# Antibody substitutions at the surface of a transcriptional repressor

Target, a transcriptional repressor: MQRDTKQRQAIRKAFTDADRPLGPTEVLDLAGEHVDGLGQATVYRAIKAFVDEGWLVPVELPGEPARYELSDKGHHHHFRCRTCGSVFDLVGCVKGLEKLLPKGFKLEDHEILLYGLCDNCA

Starting antibody Fv, numbered sequentially along its heavy (H:) and light (L:) chains: VH: EVQLVESGGGLVQPGGSLRLSCAASGFTFDDYRMSWVRQAPGKGLEWVASIRPFSGKADYADSVKGRFTISADTSKNTAYLQMNSLRAEDTAVYYCARTGLKTGSFLLWGQGTLVTVSS VL: DIQMTQSPSSLSASVGDRVTITCRASQDIYKKLAWYQQKPGKAPKLLIYSASSLQSGVPSRFSGSGSGTDFTLTISSLQPEDFATYYCQQTYTLSATFGQGTKVEIK

Computed backbone of the complex, before any changes:
Amino acid sequence: MQRDTKQRQAIRKAFTDADRPLGPTEVLDLAGEHVDGLGQATVYRAIKAFVDEGWLVPVELPGEPARYELSDKGHHHHFRCRTCGSVFDLVGCVKGLEKLLPKGFKLEDHEILLYGLCDNCA
Amino acid sequence: EVQLVESGGGLVQPGGSLRLSCAASGFTFDDYRMSWVRQAPGKGLEWVASIRPFSGKADYADSVKGRFTISADTSKNTAYLQMNSLRAEDTAVYYCARTGLKTGSFLLWGQGTLVTVSS
Amino acid sequence: DIQMTQSPSSLSASVGDRVTITCRASQDIYKKLAWYQQKPGKAPKLLIYSASSLQSGVPSRFSGSGSGTDFTLTISSLQPEDFATYYCQQTYTLSATFGQGTKVEIK
């Protein structure tokens, strides 16, 4: 078990406060508001440790670097703002996705990614 | 030695208040969502509330919204359930449970504490 | 709000019997389902997570199957210690809804 530090706790706070997928640069900016001297190398190492522990999960969007969010959020989907680049969680789901399948196909999982403008950029 | 220990149950009159405690040990308390699940006598399990201890973000069942408040004190590794405006139908054994990080299921449970609401 | 309906509400069985309990969700929850065993006076014990994954330390006579809306817990050869009440729980949303329970009694 790794010891917590002020920097590691600031990174935890960034993820819990935002409660949405964050890239390492976003994490550095948000956590840096609460602790001085935070560097990108420390952020990458903390994220890797949190993913290894199962506290974070990666969020992969097509053609983009990975972002990370808290695990244990239940079923949810993602929205990508095309202007600011932030990714948001969407609670809820659509029914009837299996109707898109050819006969004999079985739906086992799905991911929904929506694109547009968030409330700040709209 | 991973364990959860509930306390604070007892007899209370309708309209009264009671606070339950769930003391956690043997794991990193801040990392896990903590939940209260209750069971009325002879009845099934009912989820009541959950909290992420580090952020304080909480979720509630509709049946208790506005009356119950879940909280956590990370310095004491303890979750709390403040129950106000208690009703007879709140009579139950109240369990504290820890949510699995990747599964969303409850692997770790406390022993339960009995709350009886009657005149 | 996702409702979980178990069948049957109770059943009687003998040691050695194959026992099957079903759970139906009011909407598609994919494989986000857990099964618990509870004995009188005790906290529930996790048996199955993610619909079919056996929790460590649980005997292999327990198995889970299903996806979508219909799920089954099977005990292949009932043992004396298996007389208990069984609950399903959806893990699809944060509002952890349980089925009403199935009591398995000695015949």

All structures and binding outcomes described here were computed, not measured.

## CDR-H2 and the target's Leu70–Asp72 segment

The first variant, H:R52Q, was predicted to impair binding severely relative to the starting design, which served as the initial reference. H:Arg52 had rested against target Leu70 and hydrogen-bonded to the backbone of Ser71 and Asp72 (target residues carry no prefix). Glutamine can donate hydrogen bonds too, but is shorter and uncharged. The variant could not be placed reliably on the target, so its contacts were unknown.

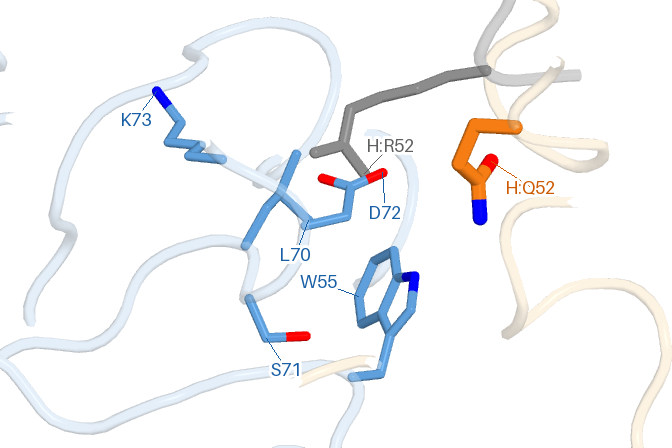
H:R52Q near target Leu70, Ser71 and Asp72, with the old side chain in gray, the new one in orange and target residues in blue. Throughout, dashed lines are the polar contacts of just the one model drawn; only those that persist from model to model count as bonds in the text.

H:R52S was also predicted to be strongly deleterious, and gave no dependable binding geometry. Serine was probably much too short to reach the backbone groups that arginine had engaged. The reference kept H:Arg52.

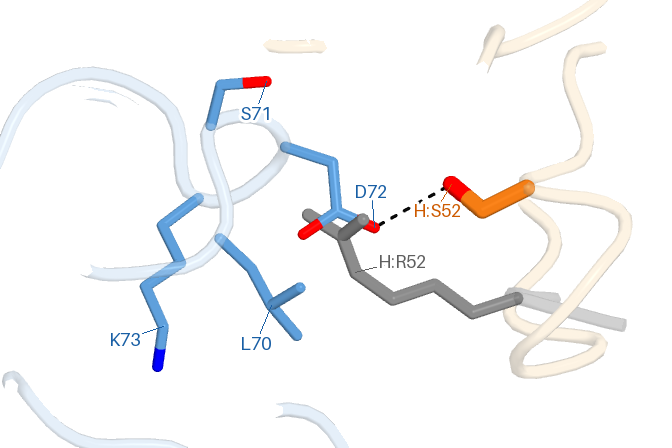
H:R52S beside target Leu70, Ser71, Asp72 and Lys73.

## CDR-H3 and its neighboring loops

H:G104Q was predicted to improve binding and became the reference. Glycine at this CDR-H3 position had only grazed Asp72, whereas glutamine lay against it and hydrogen-bonded to the Ser71 backbone, apparently filling unused space. Nearby, H:Arg33 gained a hydrogen bond to the Asp72 backbone, and H:Arg52 exchanged its earlier contacts for salt bridges with Asp19 and Asp72. Part of the benefit may therefore have been indirect.

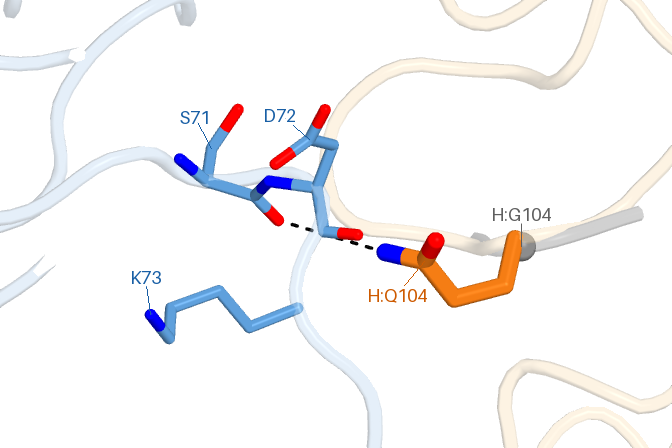
H:G104Q with target Ser71, Asp72 and Lys73.

The pair H:R33N/H:K102R was predicted to impair binding greatly. In the reference, H:Arg33 of CDR-H1 held Asp72 through a salt bridge and a hydrogen bond to its backbone, while H:Lys102 of CDR-H3 touched Gly54 and Val57. No trustworthy complex emerged for the variant. Removing a positive charge beside Asp72 was a plausible cause, but the bulkier tip of H:Arg102 could also have contributed.

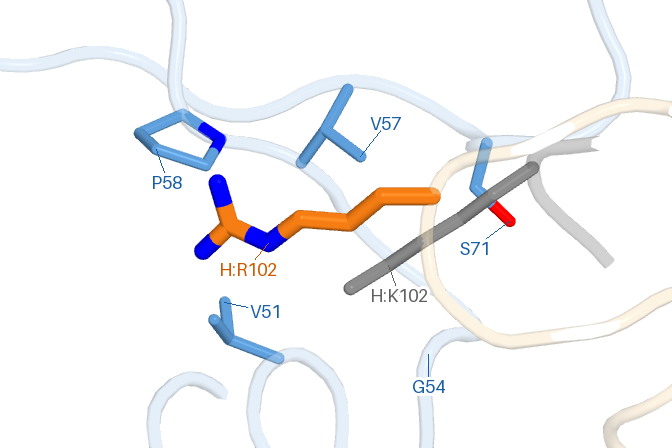
H:K102R near target Gly54, Val57 and Ser71.

For H:L101T, the prediction was strongly deleterious. H:Leu101 in CDR-H3 had nestled against Gly54 and Trp55, and with threonine the antibody's placement became uncertain. A shorter, more polar side chain probably could not replace leucine's hydrophobic contact with the tryptophan.

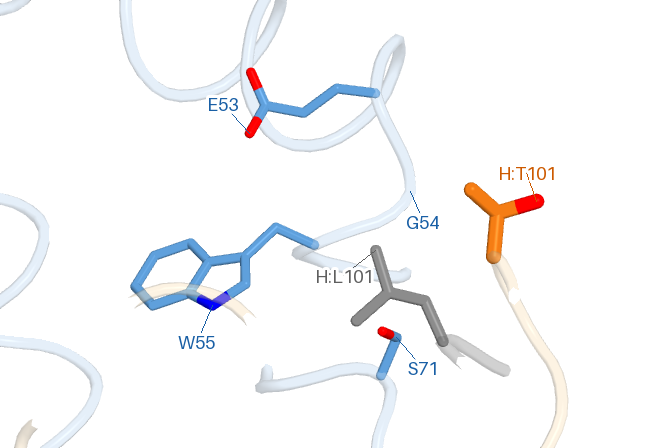
H:L101T alongside target Glu53, Gly54 and Trp55.

Combining H:R33I/L:Y30K was predicted to impair binding sharply. Isoleucine could not form the salt bridge to Asp72, and lysine replaced a CDR-L1 tyrosine that had contacted Leu107, Glu108 and His110 and hydrogen-bonded to the histidine. The new contacts could not be established, nor the two effects separated, although both variants lacking H:Arg33 had now fared poorly.

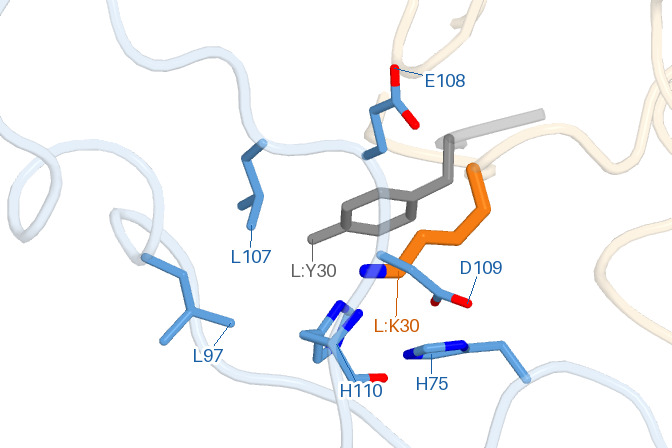
L:Y30K, overlaid on the earlier design's pose, near target Leu107, Glu108 and His110.

H:Q104T was predicted to be deleterious, so the reference retained glutamine. Threonine lost the hydrogen bond to Ser71 and only brushed Asp72, Lys73 and Gly74. Contacts also disappeared between H:Leu101 and Trp55, H:Lys102 and Val57, and L:Leu94 and Lys73. Together with the glycine result, this suggested that the position needed a longer side chain.

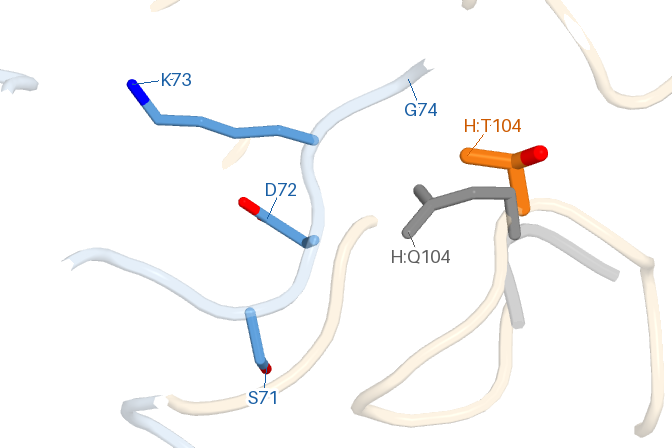
H:Q104T beside the target loop from Ser71 to Gly74.

## CDR-H2 and the target's Arg12–Asp19 region

H:F54L was predicted to be beneficial and joined H:G104Q in the reference. The CDR-H2 phenylalanine had leaned on Lys13 and Thr16 in a target helix, and leucine reached Arg12 as well. H:Ser55 gained contact with Thr16 and H:Arg52 regained Leu70, although H:Leu101 lost Gly54 and H:Lys102 lost Val57. The smaller hydrophobic side chain may have let the loop settle more comfortably against the helix.

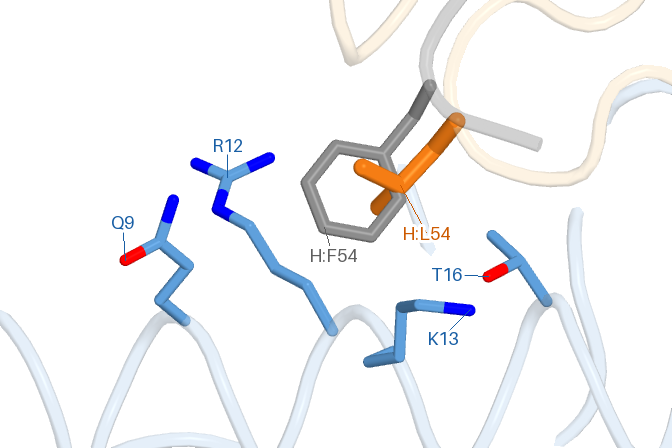
H:F54L facing target Gln9, Arg12, Lys13 and Thr16.

H:R52N/L:Y92H was predicted to be highly deleterious and yielded no reliable arrangement of the complex. Asparagine lacked the charge and length with which H:Arg52 had bridged Asp19 and Asp72. In CDR-L3, L:Tyr92 had lain against His75 and hydrogen-bonded to it. The earlier single substitutions made arginine's removal a likely explanation, leaving the effect of L:His92 unresolved.

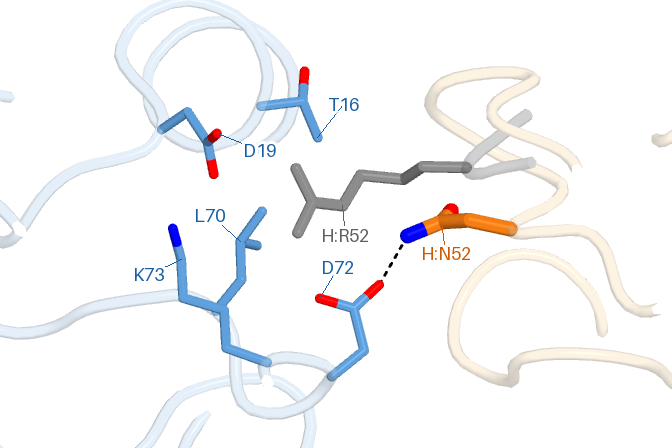
H:R52N among target Asp19, Leu70 and Asp72.

## CDR-L1 and the target's Leu107–His110 loop

L:Y30F was predicted to be roughly neutral, and the reference kept tyrosine. Phenylalanine gave up the His110 hydrogen bond and the Leu107 contact, but sat against Glu108, Asp109 and His110. Elsewhere, H:Leu101 recovered Gly54 and H:Lys102 recovered Val57. The hydroxyl thus appeared dispensable, either because it contributed little or because the new packing compensated.

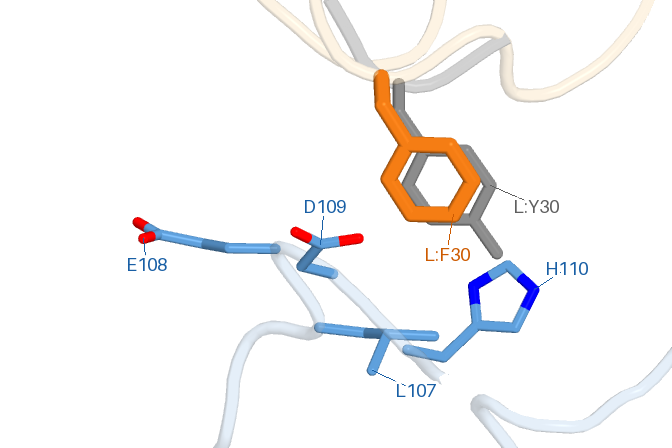
L:Y30F next to target Leu107, Glu108, Asp109 and His110.

## The CDRs around the target's Ser71–His75 loop

H:T28E/H:R52S was predicted to impair binding severely, with no well-defined placement on the target. H:Thr28 in CDR-H1 had made no consistent contact, whereas H:Arg52 had paired with both Asp19 and Asp72 and touched Leu70. Since H:R52S alone had been damaging in the starting design, it probably explained much of this result.

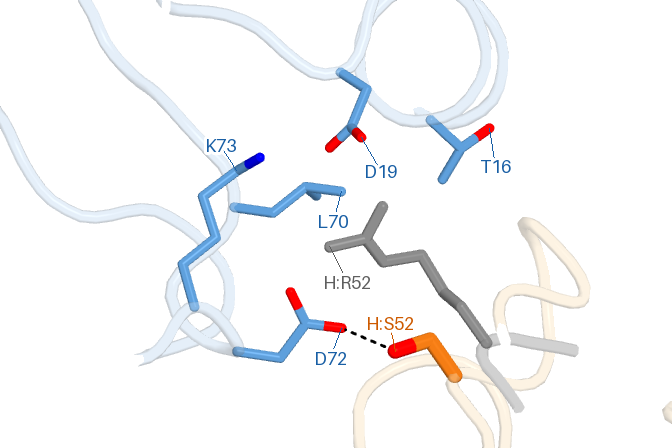
H:R52S with target Thr16, Asp19, Leu70 and Asp72.

The single substitution H:K102Y was predicted to be strongly deleterious. In the reference, lysine merely rested against Gly54, and the variant's contacts could not be assigned with confidence. So modest a contact did not explain so large an effect. Lost charge or a poorly accommodated ring remained possibilities.

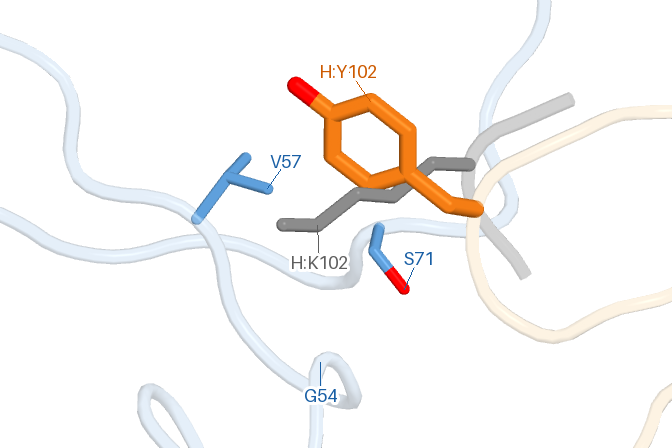
H:K102Y close to target Gly54, Val57 and Ser71.

Together, H:Q104L/L:Y92W were predicted to improve binding, and both entered the reference. Leucine surrendered glutamine's hydrogen bond to Ser71 but fitted against Asp72 and Lys73. Meanwhile, H:Lys102 formed a main-chain hydrogen bond with the Ser71 backbone and regained Val57.

L:Trp92 kept the packing and the backbone-to-backbone hydrogen bond with His75, lost tyrosine's other hydrogen bond to that residue, and extended to His110. Nearby, L:Leu94 lost contact with Gly74. Broader nonpolar packing may have outweighed the lost polar contacts, but neither substitution was tested alone, so neither could take the credit.

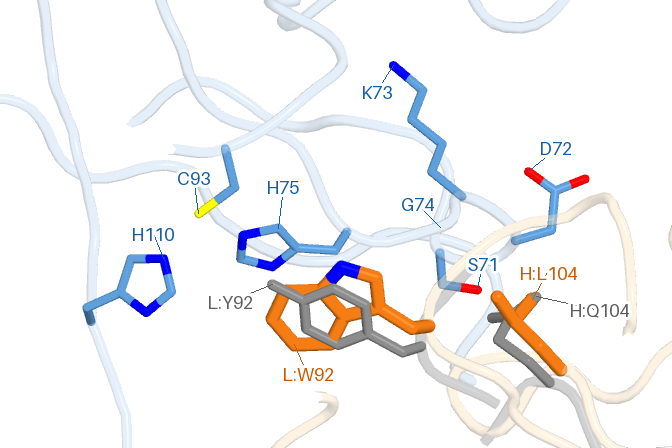
H:Q104L/L:Y92W with target Ser71, Asp72, Lys73, His75 and His110.

## CDR-H1 beside target Arg12 and Glu53

H:D31Y was predicted to be about neutral and was not carried forward. Aspartate had formed a salt bridge with Arg12 and engaged Trp55 through packing and a backbone hydrogen bond, but lay near the like-charged Glu53. Tyrosine hydrogen-bonded to Glu53 and contacted Arg12, Phe50 and Trp55, while H:Asp30 took over the salt bridge. The two arrangements seemed to offer similar value, even though one removed an apparent repulsion.

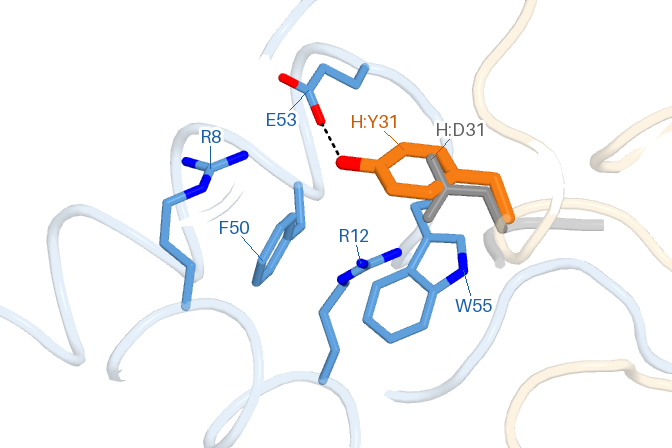
H:D31Y among target Arg12, Phe50, Glu53 and Trp55.

## The whole interface

The best design carried H:F54L/H:G104L/L:Y92W relative to the start. These substitutions were predicted to improve binding greatly, and the interface was modelled with moderate confidence.

Final sequence: VH: EVQLVESGGGLVQPGGSLRLSCAASGFTFDDYRMSWVRQAPGKGLEWVASIRPLSGKADYADSVKGRFTISADTSKNTAYLQMNSLRAEDTAVYYCARTGLKTLSFLLWGQGTLVTVSS VL: DIQMTQSPSSLSASVGDRVTITCRASQDIYKKLAWYQQKPGKAPKLLIYSASSLQSGVPSRFSGSGSGTDFTLTISSLQPEDFATYYCQQTWTLSATFGQGTKVEIK

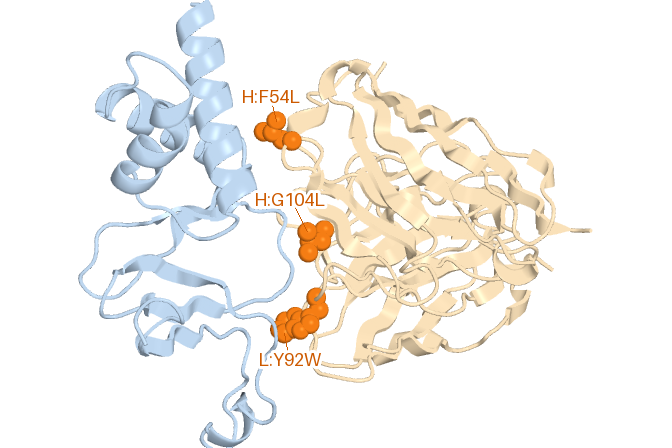
The final complex, with the target in pale blue, the antibody in pale orange and side chains that differ from the start as orange spheres.

Overall, the predictions favored long, positive side chains facing Asp19 and Asp72. The evidence was clearest for H:Arg52, came only from paired substitutions for H:Arg33, and rested on a modelled Asp19 salt bridge alone for H:Lys57. Around these charges, they favored leucine at H:54 against the helix and at H:101 against Trp55, and the combination of H:Leu104 on Asp72 and Lys73 with L:Trp92 on His75 and His110. Either tyrosine or phenylalanine suited L:30, and either aspartate or tyrosine suited H:31.

The predictions argued against replacing the interface arginines with shorter neutral residues, putting threonine at H:101 or H:104, and exchanging the flexible H:Lys102 for tyrosine.